Fitting an antibody to the acidic and hydrophobic surface of a Rieske domain

How does an antibody cover a surface where greasy side chains lie right beside carboxylates? The first gain from being buried, while the second give up water only at a price, unless a polar partner takes its place. That is the problem posed by this site on a Rieske 2Fe-2S domain-containing protein from an unclassified Actinomyces. The structures and outcomes that follow come from a structural model, so they are plausible predictions that no experiment has checked.

The target sequence is: MSFQVACEADLEPGNARAVTLNNSEGAELTIAVIRDTEGDWYAIDDTCPHGEVSLAEGDIGAACVECWAHSAEFDLRTGEETLPATSPVKTYPVKLVDQSVLVDLDN

The starting antibody Fv is: VH: QVQLQQSGAELVRPGTSVKVSCKASGYSLDDYAIQWIKQRPGQGLEWIGVIIPELGYIDYNANFKGKATLTADKSSSIVYMQLSSLTSDDSAVYFCARNWDKTGTELAYWGQGTTLTVSS VL: DVVMTQTPLSLPVSLGDQASISCSSSQSLLHSNGNTYLHWYLQKPGQSPKLLIYKVSNRYSGVPDRFSGSGSGTYFTLKISRVEAEDLGVYFCSQFSLLRATFGGGTKLEIK

Backbone model:
Amino acid sequence: MSFQVACEADLEPGNARAVTLNNSEGAELTIAVIRDTEGDWYAIDDTCPHGEVSLAEGDIGAACVECWAHSAEFDLRTGEETLPATSPVKTYPVKLVDQSVLVDLDN
Amino acid sequence: QVQLQQSGAELVRPGTSVKVSCKASGYSLDDYAIQWIKQRPGQGLEWIGVIIPELGYIDYNANFKGKATLTADKSSSIVYMQLSSLTSDDSAVYFCARNWDKTGTELAYWGQGTTLTVSS
Amino acid sequence: DVVMTQTPLSLPVSLGDQASISCSSSQSLLHSNGNTYLHWYLQKPGQSPKLLIYKVSNRYSGVPDRFSGSGSGTYFTLKISRVEAEDLGVYFCSQFSLLRATFGGGTKLEIK
Repeated sequence: MSFQVACEADLEPGNARAVTLNNSEGAELTIAVIRDTEGDWYAIDDTCPHGEVSLAEGDIGAACVECWAHSAEFDLRTGEETLPATSPVKTYPVKLVDQSVLVDLDN
Repeated sequence: QVQLQQSGAELVRPGTSVKVSCKASGYSLDDYAIQWIKQRPGQGLEWIGVIIPELGYIDYNANFKGKATLTADKSSSIVYMQLSSLTSDDSAVYFCARNWDKTGTELAYWGQGTTLTVSS
Repeated sequence: DVVMTQTPLSLPVSLGDQASISCSSSQSLLHSNGNTYLHWYLQKPGQSPKLLIYKVSNRYSGVPDRFSGSGSGTYFTLKISRVEAEDLGVYFCSQFSLLRATFGGGTKLEIK
């Protein structure tokens, strides 16, 4: 477990932000930090599995995000794509501390 | 009620190390952050670093990397700051502090301070 | 890191005077959520700092209404409408971002 600060916890519900972080092995990852329409926080890989499109720019609902270019919808709790495909996105643990969003990139 | 109780004053020789404690009571440590702050005599406040014991998260002011080491004993609700390779510049009062609540950034709870004197 | 600059360094007053302390930051403290995380502390001699004002203008519990904070962006002011003896000490502004804090250099409020 290796939490690091990703960004400020200043998103309104239904919004997201892409951030670039390094995991413990030094690999650079782009993470979508998402606050869903119900106010809950999530972290997933930002790149849509179907193409090089940012999921942080997608349409955010209750525990879900839809890729704007591919109409693919992902469950933010599991990373599983509901339809039209079965290509999941990786999810990461999130904690809120003192107006900061912390993520654990090392699963 | 939230309290942060720090260990007592220290008089130490240059080149040695010292470990200051901050015992938290009145709340569960959970994922609250504990900040450490230095104040040299007649001078302002300087942020040293932060520890979130539950998450294993630690960060430092660049000026204190290699100087300060933050640790915690979650079972006893104590956080520690160790200062190494002490010089007279390390003589100061050291405070631990906690934010008001998990959503706030304001430091509402402060320890009473630990005076460190480094003398030859 | 954000640099916080306070003026004046020393503010001599008579009891009953109004006092005004300024704090500036090297970058805007306004966050995209509309909040500004600028805080004020008072440190009386021999004591640890105590929170006075949070998020620019909000008085912490037990802080008298003679204390007021204002400002936006990079400039902030703490005012005391009528200084009492218990108000003497050193005032610090601070900012807090991404779990990192920085403090102003302090303003000593003292009897002239």

Residues are numbered sequentially along each chain, with no antibody numbering scheme. Antibody residues are called heavy or light, and all others belong to the target. Each mutant is compared with the parent, meaning the best design so far.

At the outset, heavy CDR-H2 lies against the target's strands, with heavy Ile52 on Val97, heavy Leu55 on Phe3 and Lys95, and heavy Tyr57 on Gln4, Val5 and Leu102. CDR-H3 meets the loop bearing Asp98 and Gln99. In CDR-L3, light Leu98 rests on Val5, Cys7 and Glu8, with light Leu99 alongside.

What happens if we shorten an acid in CDR-H2, changing heavy Glu54 to Asp? The mutation is predicted to be harmless, though no help either. Both side chains only graze Met1, so the charge stays and there is little contact to lose. The parent is unchanged.

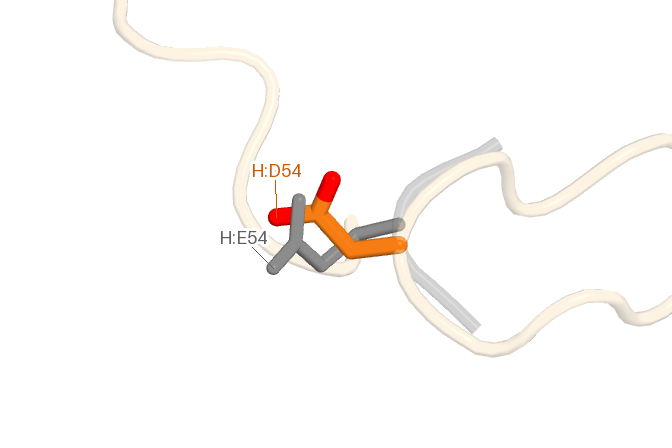
Heavy Glu54 to Asp, with the old side chain in gray and the new in orange; target residues, blue in these close-ups, are too distant to appear here. Here and below, any dashes link polar atoms that lie close in one sampled model; the text goes by what most predictions agree on, which may be fewer bonds.

What about heavy Ala33 to Glu, in CDR-H1? This is a poorer predicted binder, and it is dropped. The small alanine sits just at the edge of Val97 and Asp98, and with glutamate the model cannot place the antibody reliably. A longer, negative side chain probably suits neither the hydrophobic valine nor the like-charged aspartate.

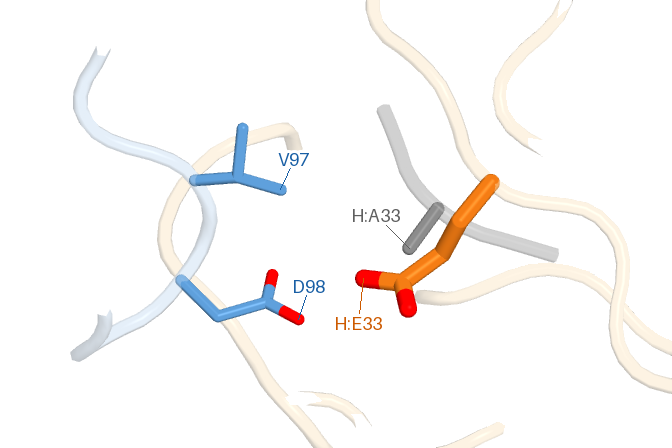
Heavy Ala33 to Glu, shown with target Val97 and Asp98.

How does a mutant fare with heavy Asp31 to Glu, heavy Thr105 to Asn and light His31 to Asn together? Predicted binding stays about level, and the parent stands. Heavy Glu31 reaches Lys95 for a salt bridge, where aspartate hardly touched it. Heavy Asn105 lies against Asp98, whereas threonine lay against Gln99. Light Asn31 hydrogen bonds to Glu8, which histidine only brushed. New polar contacts need not bring a net gain, perhaps because water already satisfies these groups, though opposing effects could also cancel here.

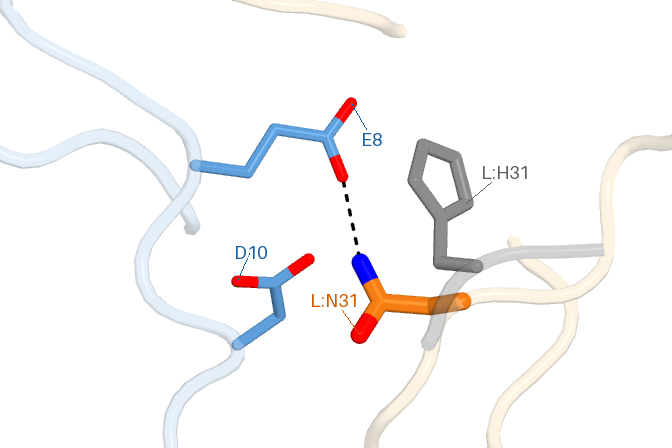
Light His31 to Asn, shown with target Glu8 and Asp10.

What follows from light Ser32 to Leu, in CDR-L1? It is expected to help greatly, and this mutant becomes the parent. Serine scarcely reaches Asp10, but leucine rests against it and makes a hydrogen bond involving the backbone. Elsewhere, light Phe96 comes into contact with Asp98. Leucine's side chain cannot hydrogen bond, so its likely contribution is to cover the carbon parts of Asp10 and seat the loop where main-chain atoms can do the polar work.

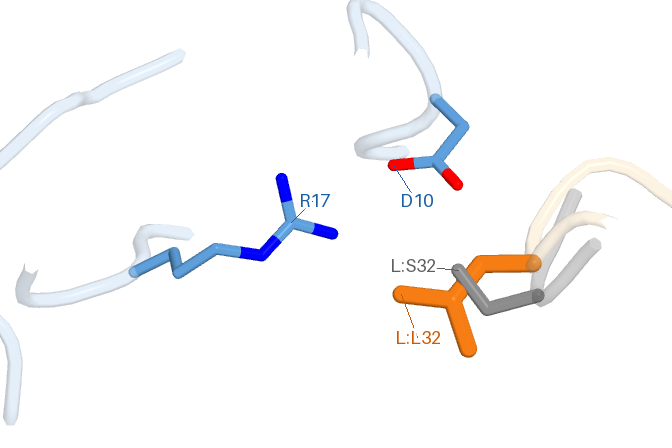
Light Ser32 to Leu, shown with target Asp10 and Arg17.

Now suppose we combine heavy Leu55 to Phe, heavy Asn99 to Tyr and light Leu32 to Trp? The set is predicted to be very harmful and is discarded. In the parent, heavy Leu55 covers Phe3 and Lys95, heavy Asn99 hydrogen bonds to Asp98, and light Leu32 holds Asp10. The mutant has no dependable bound arrangement. Large rings may crowd places that fit smaller side chains, but we cannot assign the damage to any one of them.

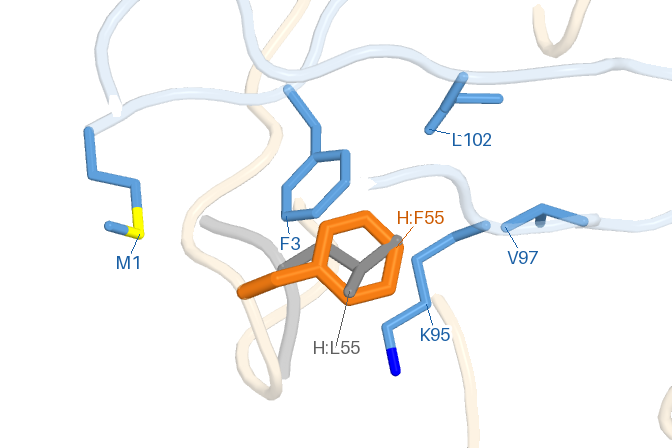
Heavy Leu55 to Phe, shown with target Met1, Phe3, Lys95, Val97 and Leu102.

What does heavy Gly104 to Thr do in CDR-H3? It makes no appreciable difference to predicted binding, so glycine stays. Either residue only skims Asp98, and the loop apparently has room for a small branched side chain. Heavy Asn99 and light Phe96 both stop packing against Asp98, which suggests that those contacts matter little.

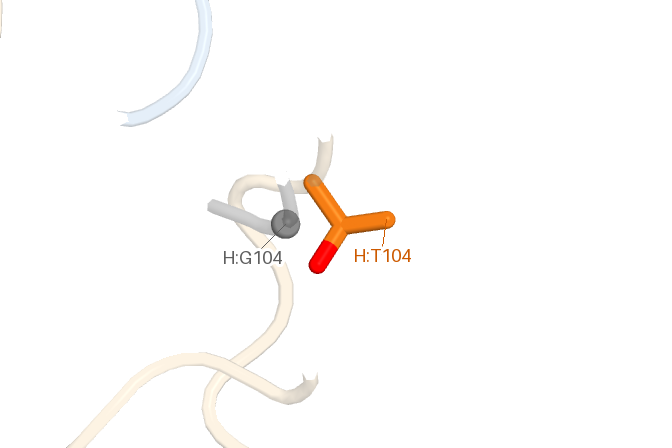
Heavy Gly104 to Thr, with no target residue near enough to be drawn.

And if we change light Ser97 to Gly, in CDR-L3? That is expected to hurt, and serine is retained. Its hydrogen bond to Glu8 disappears, leaving glycine hardly in contact. Light Leu32 also loses its backbone hydrogen bond to Asp10, and light Phe96 leaves Asp98. The missing hydroxyl, or glycine's extra flexibility, may loosen the light chain's hold on this acidic stretch.

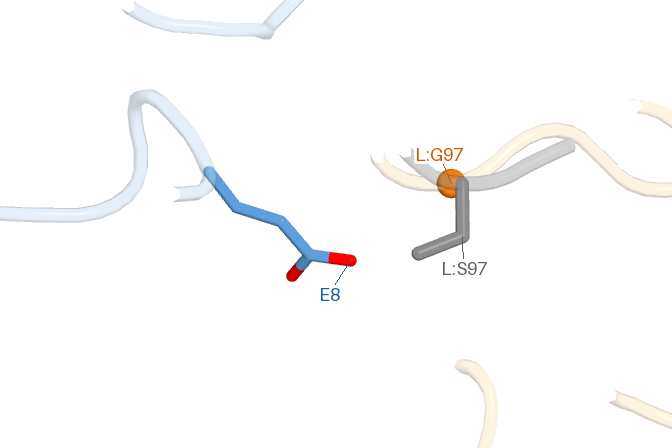
Light Ser97 to Gly, shown with target Glu8.

What of lengthening an acid in CDR-H3, heavy Asp101 to Glu? The mutation is predicted to be harmful, so the parent stays. Aspartate lies at the fringe of Asp98, glutamate makes no lasting contact, and heavy Asn99 no longer packs on Asp98. That same packing was lost without penalty in the heavy Thr104 mutant, so the contacts do not explain this result.

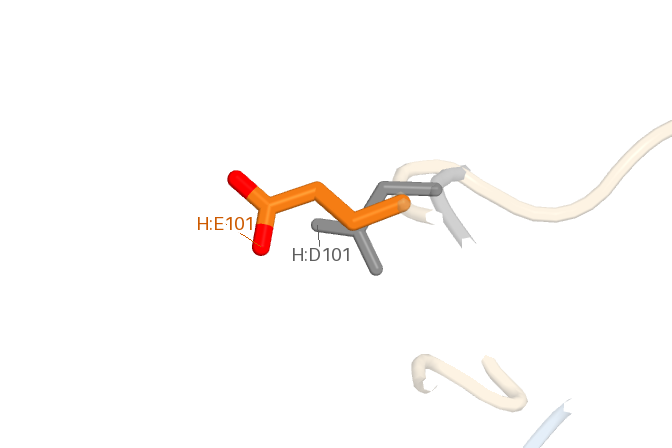
Heavy Asp101 to Glu, with no target residue close enough to appear.

Where does heavy Tyr57 to Gln take us? To a much poorer predicted binder, which is set aside. Tyrosine spreads across Gln4, Val5 and Leu102, and with glutamine the model finds no convincing way to dock. Glutamine can still hydrogen bond, but it lacks the broad, flat face that this largely hydrophobic patch seems to need.

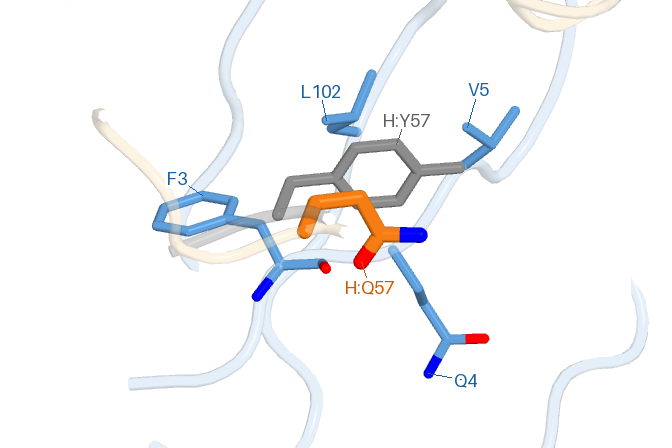
Heavy Tyr57 to Gln, shown with target Phe3, Gln4, Val5 and Leu102.

How about light Leu99 to His? This is expected to hurt badly, and leucine remains. It nestles among Val5, Val97, Asp98, Ser100 and Leu102, with a backbone hydrogen bond to Ser100. With histidine, no trustworthy complex emerges. A flat, polar ring probably fits poorly among those aliphatic side chains, and burying its nitrogens without partners would be costly.

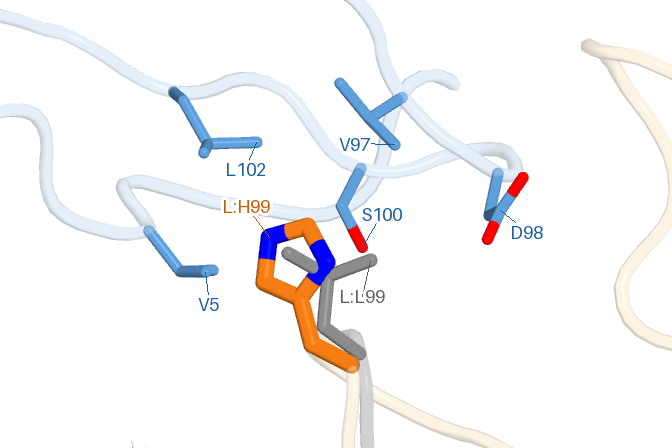
Light Leu99 to His, laid onto the parent's pose, with target Val5, Val97, Asp98, Ser100 and Leu102.

What comes of light Asn33 to Tyr, back in CDR-L1? It is predicted to be harmless but brings no clear gain, and it is not carried forward. Asparagine lies against Asp10, while tyrosine extends to Leu11 and Glu12 as well, and light His31 gains a hydrogen bond to Glu8. The added contact may be too exposed to count for much.

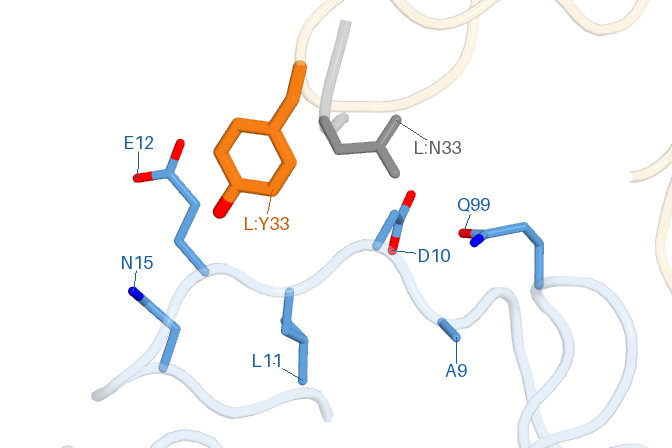
Light Asn33 to Tyr, shown with target Ala9, Asp10, Leu11, Glu12, Asn15 and Gln99.

What if we change light His31 to Leu? This is a better predicted binder, and it becomes the parent. Histidine rests on Glu8 in the outgoing parent, whereas leucine covers both Glu8 and Asp10. Light Asn33 gains a main-chain to main-chain hydrogen bond with Asp10, although heavy Lys102 loses one with Asp98. As at light position 32, leucine may help by settling the loop against the acidic stretch.

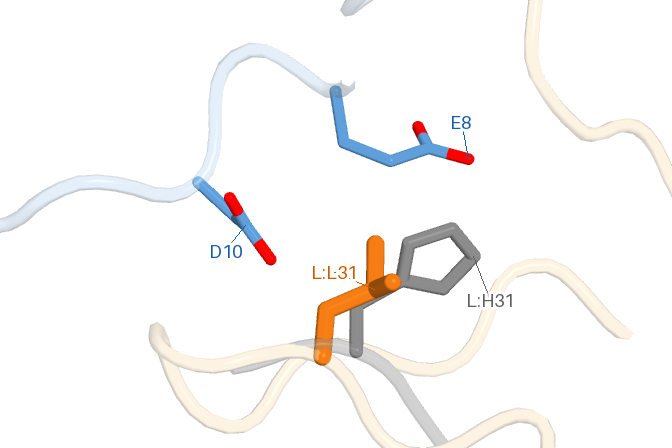
Light His31 to Leu, shown with target Glu8 and Asp10.

What is the effect of heavy Tyr57 to Lys, heavy Thr105 to Tyr and light Asn33 to Lys together? The mutant is a far poorer predicted binder and is not kept. The parent's residues cover the Val5 and Leu102 patch, the Asp98 and Gln99 loop, and Asp10, respectively, while the mutant cannot be placed with any confidence. Lysine might seem suited to an acidic target, but at heavy position 57 it replaces a ring lying on hydrophobic residues. The glutamine result makes that mutation a suspect, without clearing the other two.

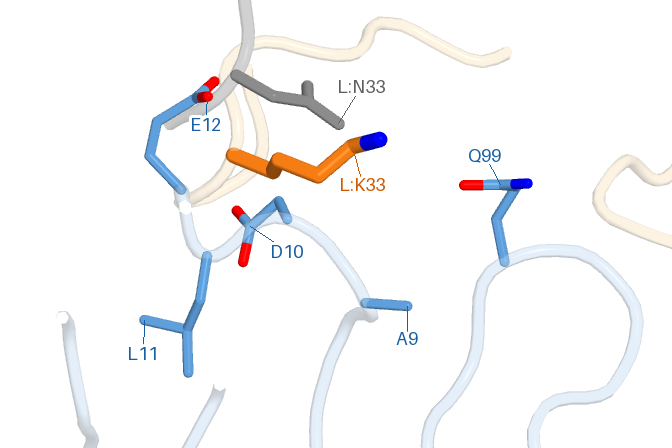
Light Asn33 to Lys, laid onto the parent's pose, with target Ala9, Asp10, Leu11, Glu12 and Gln99.

How do light Asn35 to Lys, light Tyr37 to Ile and light Phe96 to Arg fare as a set? They are predicted to be helpful, and all three pass into the new parent. Light position 35 has no steady contact before or after. Light Ile37 gives up the tyrosine's packing and hydrogen bond with Gln99. Light Arg96 lies against Asp98 and hydrogen bonds to its backbone, where phenylalanine had no lasting contact in the outgoing parent.

The heavy chain's contacts shift too. Heavy Ala33 gains a backbone hydrogen bond to Asp98, heavy Lys102 gains one to Gln99, and heavy Ile52 reaches Leu102. Meanwhile heavy Asn99 and heavy Thr103 lose their hydrogen bonds to the same target loop, and heavy Thr105 leaves Asp98. Arginine's contact and the added positive charge are plausible reasons for the gain, but no mutation is tested alone.

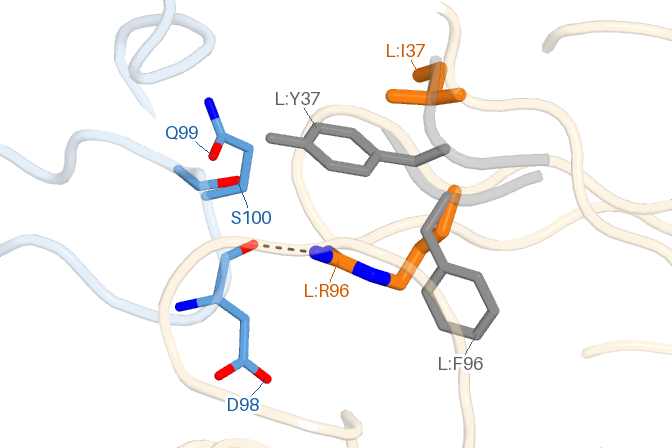
Light Phe96 to Arg and light Tyr37 to Ile, shown with target Asp98, Gln99 and Ser100.

What happens in this new setting with light Leu31 to His? The reversal is predicted to be very harmful, so leucine stays. Histidine still touches Glu8 and Asp10. Light Arg96 even gains a salt bridge to Asp98, heavy Asn99 regains its hydrogen bond there, and light Leu99 reaches Val97. However, heavy Ala33 loses its bond to Asp98, heavy Ile52 leaves Leu102, and heavy Tyr57 leaves Gln4. The local contacts do not explain so large a drop, though the distant changes suggest that light position 31 influences how the whole antibody sits.

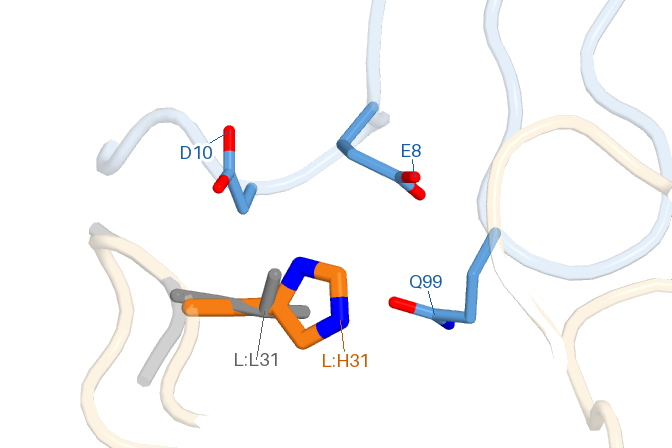
Light Leu31 to His, shown with target Glu8, Asp10 and Gln99.

The best design overall therefore keeps the starting heavy chain and carries light His31 to Leu, Ser32 to Leu, Asn35 to Lys, Tyr37 to Ile and Phe96 to Arg. It is a far better predicted binder than the start, and its interface is modelled with confidence.

Its sequence is: VH: QVQLQQSGAELVRPGTSVKVSCKASGYSLDDYAIQWIKQRPGQGLEWIGVIIPELGYIDYNANFKGKATLTADKSSSIVYMQLSSLTSDDSAVYFCARNWDKTGTELAYWGQGTTLTVSS VL: DVVMTQTPLSLPVSLGDQASISCSSSQSLLLLNGKTILHWYLQKPGQSPKLLIYKVSNRYSGVPDRFSGSGSGTYFTLKISRVEAEDLGVYFCSQRSLLRATFGGGTKLEIK

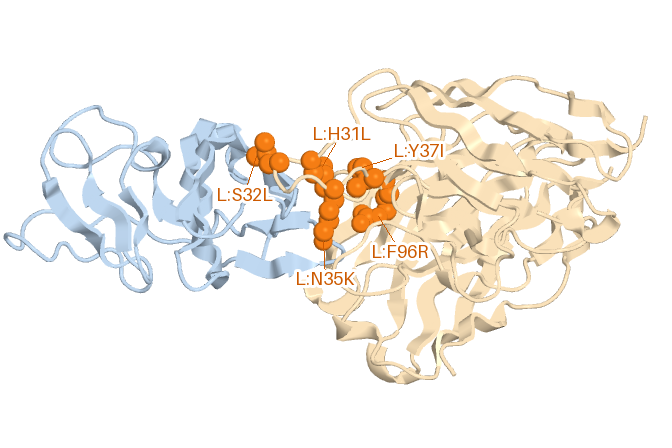
The whole final complex, with the target in pale blue, the antibody in pale orange and the side chains that differ from the start as orange spheres.

So what does this target want? On the patch around Val5, Val97 and Leu102, the predictions favor an aromatic face at heavy Tyr57 and an aliphatic side chain at light Leu99, flanked by heavy Ile52, heavy Leu55 and light Leu98. Along Glu8 and Asp10, they favor leucines at light positions 31 and 32, with backbone hydrogen bonds supplying the polar partners, and serine over glycine at light position 97. Near Asp98, they favor small heavy Ala33 and, as part of its set, light Arg96.

They disfavor polar replacements on the hydrophobic patch, glutamate at heavy positions 33 and 101, histidine at light position 31, and the combined aromatic substitutions at heavy 55, heavy 99 and light 32. Around these acids, a close-fitting loop appears to count for more in predicted binding than an extra salt bridge.